Designing a nanobody against Cyclin-F

A tryptophan near the end of a helix is the landmark of this site on the cyclin N-terminal domain of human Cyclin-F. We follow a nanobody through mutations chosen by a script, comparing each step with the parent, the best design so far. All structures and outcomes here are predictions from a model, and none has been checked by experiment.

Target sequence: QASQAVSKQQVFSVQKGLNDTMRYILIDWLVEVATMKDFTSLCLHLTVECVDRYLRRRLVPRYRLQLLGIACMVICTRFISKEILTIREAVWLTDNTYKYEDLVRMMGEIVSALEGKI

Starting nanobody: QVQLQESGGGLVQPGGSLRLSCAASGFTFGSSAMYWVRQAPEKGLEWVSTIYGDGGTIYYKDSVKGRFTVSRDNAKNTLYLQMNSLKPEDAAQYYCATFKTIDNLPKTYRGQGTQVTVSS

Co-folded model of the target and the binder:
Amino acid sequence: QASQAVSKQQVFSVQKGLNDTMRYILIDWLVEVATMKDFTSLCLHLTVECVDRYLRRRLVPRYRLQLLGIACMVICTRFISKEILTIREAVWLTDNTYKYEDLVRMMGEIVSALEGKI
Amino acid sequence: QVQLQESGGGLVQPGGSLRLSCAASGFTFGSSAMYWVRQAPEKGLEWVSTIYGDGGTIYYKDSVKGRFTVSRDNAKNTLYLQMNSLKPEDAAQYYCATFKTIDNLPKTYRGQGTQVTVSS
Repeated sequence: QASQAVSKQQVFSVQKGLNDTMRYILIDWLVEVATMKDFTSLCLHLTVECVDRYLRRRLVPRYRLQLLGIACMVICTRFISKEILTIREAVWLTDNTYKYEDLVRMMGEIVSALEGKI
Repeated sequence: QVQLQESGGGLVQPGGSLRLSCAASGFTFGSSAMYWVRQAPEKGLEWVSTIYGDGGTIYYKDSVKGRFTVSRDNAKNTLYLQMNSLKPEDAAQYYCATFKTIDNLPKTYRGQGTQVTVSS
């Protein structure tokens, strides 16, 4: 119980300007993407787990939270889905706020931070 | 409140044409990228087209490229999809959508859709 409370505070103590409301709004958006692409609930759960694991380890500025979310989904679909979320689709889903190269770089940062244990 | 309302769907024969409209309100339409997305029972949800706020950058799903034309009239807050050479595969509920940034997080807005039926 105490370790669970400390873990939640660790996530927010590393972060600046992020809160649970923003995280849940991000998750709601990822649900919409998964629905549009017909991805499984397992894919979505693994995506959210990937986001949370990254947030516990690395500072993410508010403007990059969407990038983190969709990049996690791009990675997770490649491990468990027959149909992937392409990097180009991911860029589209952020309304081109990020470029193709930003997606690729974020994916690399995620894999590095999680030591390849997706 | 953000409102998106699609219209212009209907029954058409293969090879026919339809023009869909999406009336938008409750947000700054001219600076927002707009999306056409379709849903059919046998295919699920598919992205169709994207048009940026200035109307100069446009993307299409490969299977509709050359047959569909997306456009917008920012003075009327209206998005259009001209669909030519319609095929049975194009039959679907068509939605317009936009992604808003609320507190630096995405927010998807979609209308209720308009049905396109293609029958031989």

Residues are numbered sequentially along each chain, rather than by an antibody scheme. Mutations always belong to the binder.

1. G56S adds a small hydroxyl side chain to CDR2. The starting nanobody cannot be placed reliably on the target, so Gly56 has no assignable contacts. The variant fares just as poorly in silico and still lacks a dependable pose. Glycine stays.

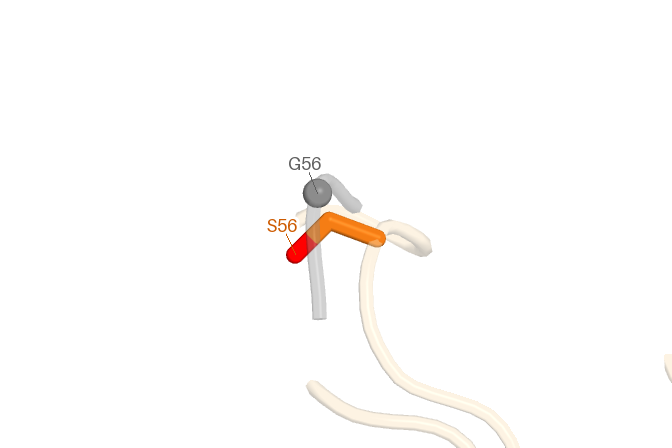
G56S, with the old residue gray and the new orange; target residues, blue in close-ups, are too distant to be drawn here. Here and below, any dashes link polar atoms that lie close in one sampled model; the text goes by what most predictions agree on, which may be fewer bonds.

2. Y52G+T101Y+N104E+K107V changes one CDR2 and three CDR3 residues, all without known partners. The combination far outperforms the start and becomes the parent. Tyr101 packs against and hydrogen-bonds to target Gln66 and Thr97, and also bonds to the Thr94 backbone. Glu104 lies against target Arg62 and Tyr63, Val107 meets Ile25, and Gly52 makes no lasting contact. CDR3 plausibly anchors the pose, but no single mutation can take the credit.

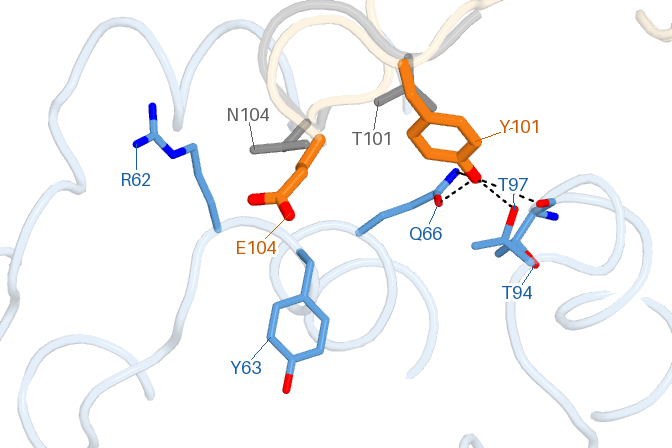
T101Y+N104E with target Arg62, Tyr63, Gln66, Thr94 and Thr97.

3. S31D+A33L+Y101T+V107R alters two CDR1 residues that graze target Asp95, the hydrogen-bonding Tyr101, and the valine on target Ile25. The result is about level with the parent, which is kept. Leu33 gains packing against target Trp92 and Asp95, and Arg107 still reaches Ile25, but Thr101 only brushes Gln66. Gains and losses may cancel.

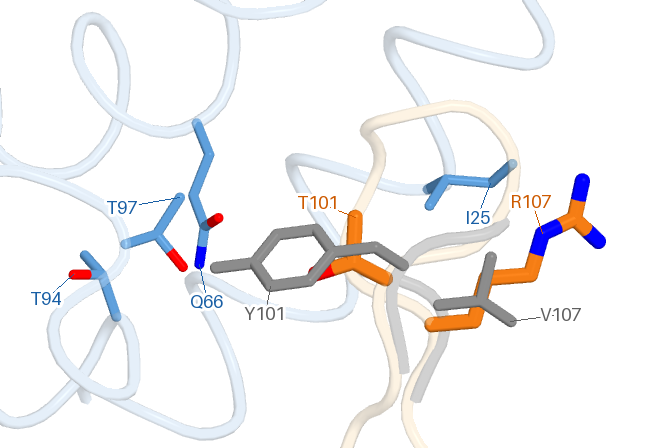
Y101T+V107R with target Ile25, Gln66, Thr94 and Thr97.

4. S31D+A33L repeats only the CDR1 mutations, at the fringe of target Asp95. This pair outperforms the parent in silico and is carried forward. Asp31 remains marginal, whereas Leu33 rests against target Trp92. Hydrophobic contact with the indole ring is the likelier explanation, although neither mutation is tested alone.

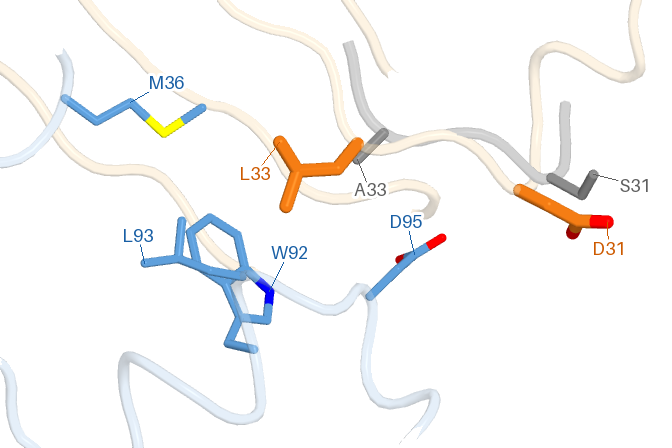
S31D+A33L with target Met36, Trp92, Leu93 and Asp95.

5. Y35W enlarges a CDR1 aromatic that hydrogen-bonds to target Glu32 and packs against both Glu32 and Met36. Tryptophan outperforms tyrosine, giving a new parent. Its partners are the same, so the contacts alone do not explain the gain. The broader ring may cover them better while still donating a hydrogen bond.

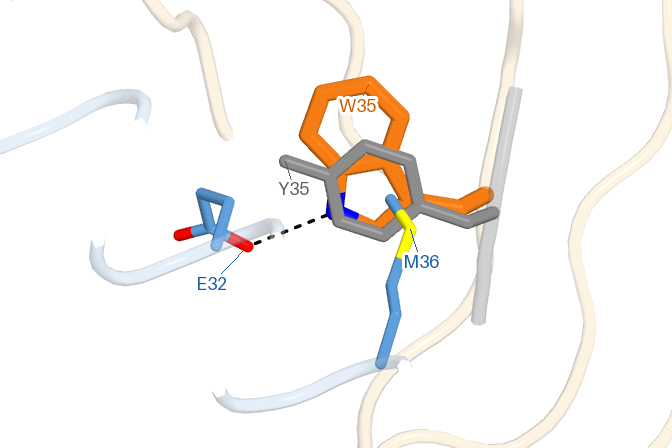
Y35W with target Glu32 and Met36.

6. D31S+L33A+G52Y+Y101T restores four starting residues. In the parent, Asp31 and Gly52 skim the target, Leu33 covers its Trp92 and Leu93, and Tyr101 engages Gln66, Thr94 and Thr97. The variant underperforms and is dropped. Thr101 retains the hydrogen bonds and Tyr52 adds one to target Glu89, but the pose shifts, separating Trp35 from target Glu32, and Ala33 hardly reaches Leu93. Poorer CDR1 packing may outweigh the additions.

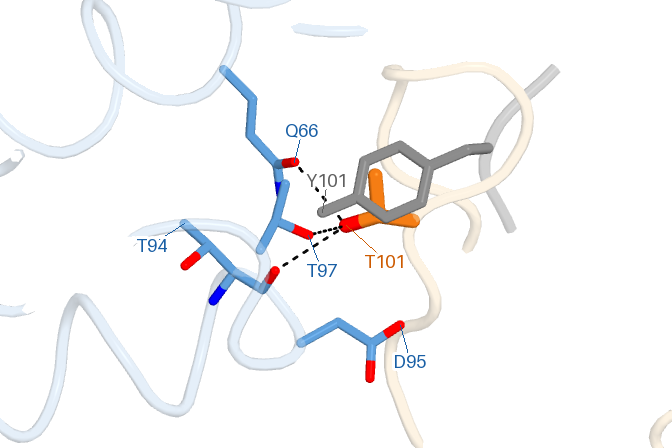
Y101T with target Gln66, Thr94, Asp95 and Thr97.

7. I58T replaces a CDR2 isoleucine that has no consistent contact with the target. The computed outcome is essentially unchanged, and the parent stands. Threonine finds no partner either, which probably explains the tolerance.

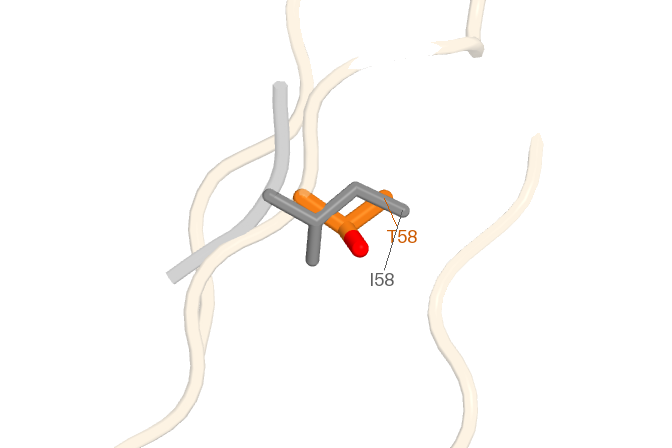
I58T, with no target residue near enough to be drawn.

8. W35Y+I58T combines that mutation with a change to the tryptophan on target Glu32 and Met36. Together they underperform in silico. Tyr35 keeps both partners and Thr58 has none. Since I58T alone is about neutral, the smaller ring at position 35 is the likely cause.

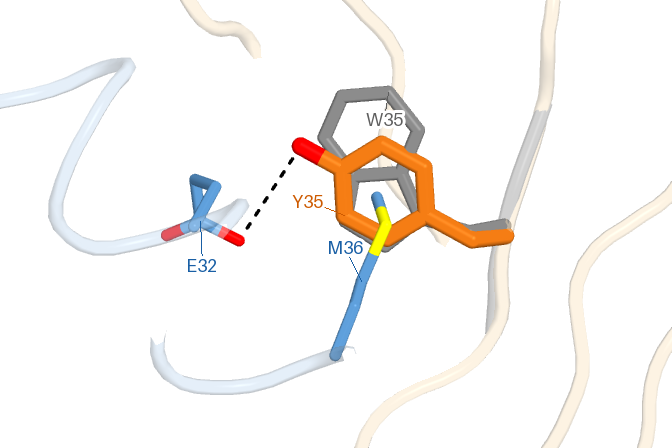
W35Y with target Glu32 and Met36.

9. S32Y+P106M replaces a CDR1 serine at the edge of target Asp95 and a CDR3 proline lying on target Trp29 and Gln66. The pair underperforms by a wide margin. Tyr32 remains peripheral and Met106 additionally reaches target Ile25, but binder Trp35 leaves Glu32 and Met36 for Trp29. Proline may be shaping the loop, though the added bulk at position 32 could also be responsible.

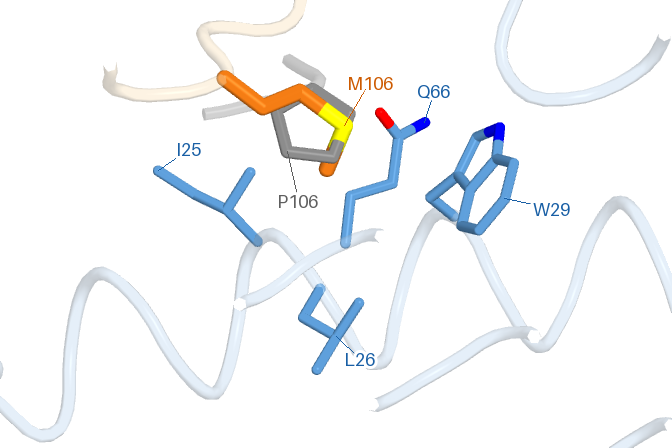
P106M with target Ile25, Leu26, Trp29 and Gln66.

10. W35Y+E104N changes the tryptophan on target Glu32 and Met36 and the glutamate on target Arg62 and Tyr63. In silico, this variant greatly underperforms the parent. Both new residues keep those partners, but binder Arg110 loses its salt bridge to Glu32. The drop exceeds that of step 8, suggesting that a negative charge near Arg62 is useful.

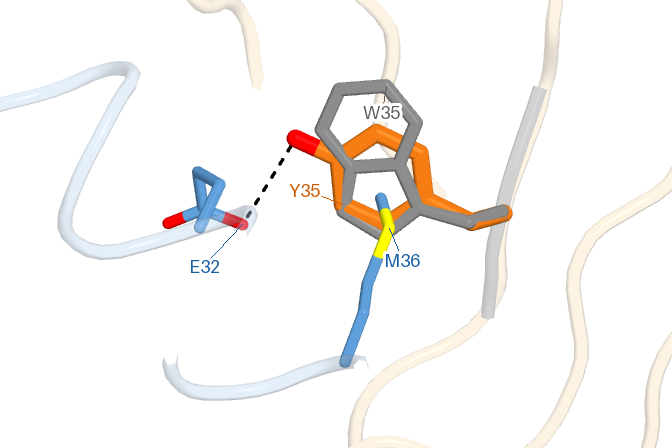
W35Y beside target Glu32 and Met36.

11. W35K+T50A puts a positive charge where tryptophan meets target Glu32 and Met36, and trims a CDR2 threonine touching target Trp92. The design underperforms, leaving the parent in place. Lys35 forms a salt bridge with Glu32 but gives up the ring's packing, while Ala50 still touches Trp92. Charge pairing appears not to make up for the lost surface, although T50A may share the blame.

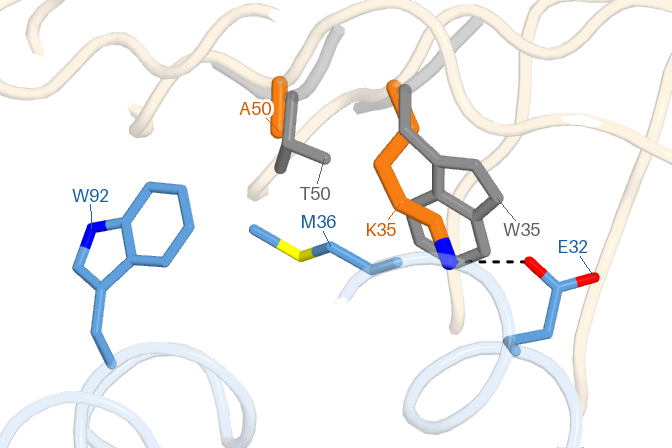
W35K+T50A with target Glu32, Met36 and Trp92.

12. L33A+W35Y+Y101T+E104D shrinks four residues whose target partners include Trp92, Glu32, Gln66 and Arg62, respectively. The parent outperforms this variant. Ala33 keeps Trp92, Tyr35 moves from Glu32 and Met36 to Leu93, Thr101 preserves the hydrogen bonds, and Asp104 forms a salt bridge with Arg62. Retaining an acid may be why the loss is milder than in step 10, but four mutations blur the comparison.

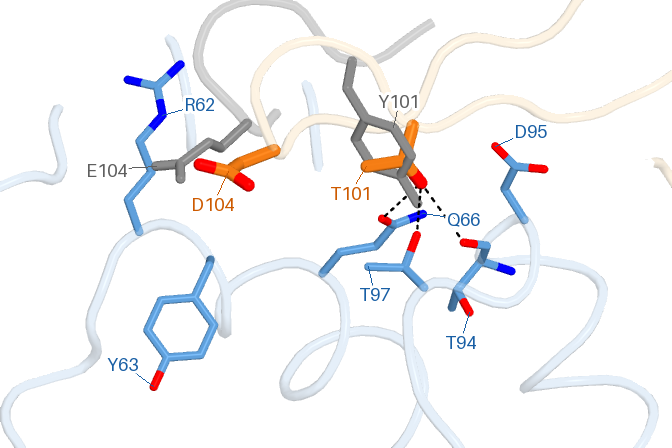
Y101T+E104D with target Arg62, Tyr63, Gln66, Thr94, Asp95 and Thr97.

13. V107W swaps the CDR3 valine on target Ile25 for a large aromatic. It underperforms severely in silico, and the nanobody can no longer be placed with confidence. The rigid indole probably does not fit, whereas the flexible arginine of step 3 could bend aside.

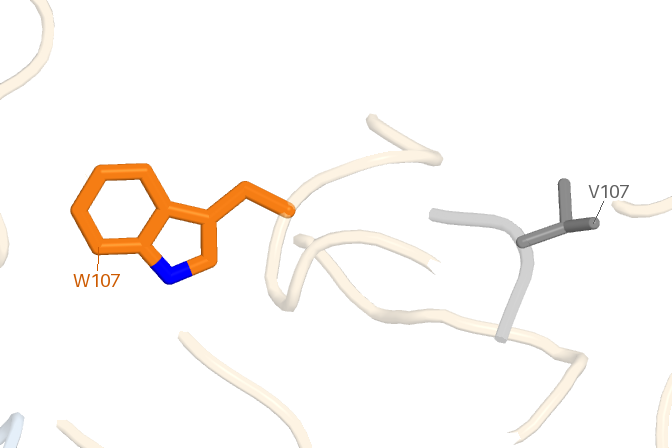
V107W, with the old binder overlaid on the new pose and no target residue near enough to be drawn.

14. W35V+T108V replaces the tryptophan on target Glu32 and Met36 and a CDR3 threonine that also touches Glu32. The double mutant underperforms heavily. Val35 retains only Met36, while Val108 spreads over target Asp28, Trp29 and Glu32, and binder Asp103 gains a salt bridge to Arg62. Losing the indole and placing a nonpolar group beside two acids may both be costly.

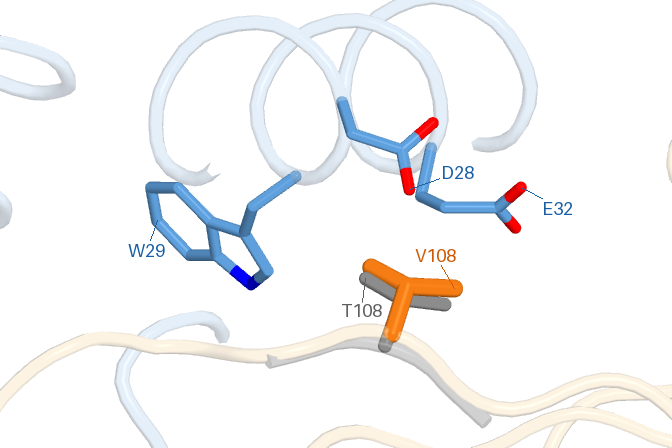
T108V with target Asp28, Trp29 and Glu32.

The best design is the parent from step 5, carrying S31D+A33L+Y35W+Y52G+T101Y+N104E+K107V. It far outperforms the start in silico, and its interface is predicted with confidence.

Final sequence: QVQLQESGGGLVQPGGSLRLSCAASGFTFGDSLMWWVRQAPEKGLEWVSTIGGDGGTIYYKDSVKGRFTVSRDNAKNTLYLQMNSLKPEDAAQYYCATFKYIDELPVTYRGQGTQVTVSS

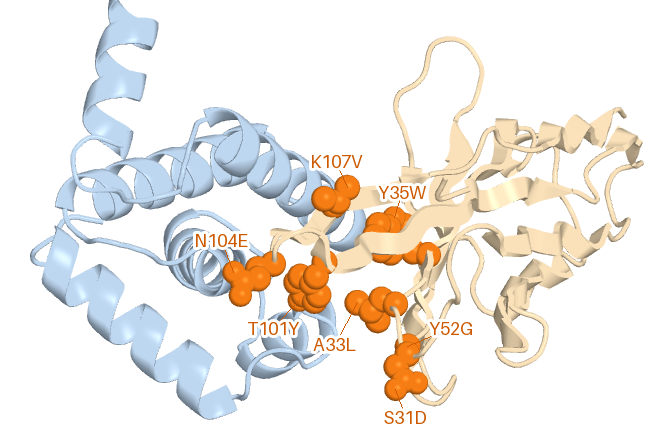
The final complex, with the target pale blue, the binder pale orange and side chains that differ from the start as orange spheres.

For this target, the predictions favor broad packing supported by well-placed polar groups. The clearest preference is tryptophan at binder position 35, covering target Met36 and hydrogen-bonding to Glu32, which also pairs with framework Arg110. Evidence from combined mutations supports leucine at 33 against target Trp92 and Leu93, tyrosine at 101 against Gln66 and Thr97, an acid at 104 near Arg62, and proline at 106 on Trp29. A compact hydrophobic residue suits position 107, opposite target Ile25.

The predictions argue against a bulky ring at 107 and against smaller side chains at 35. Extra hydrogen bonds or salt bridges do not rescue the variants that give up this packing.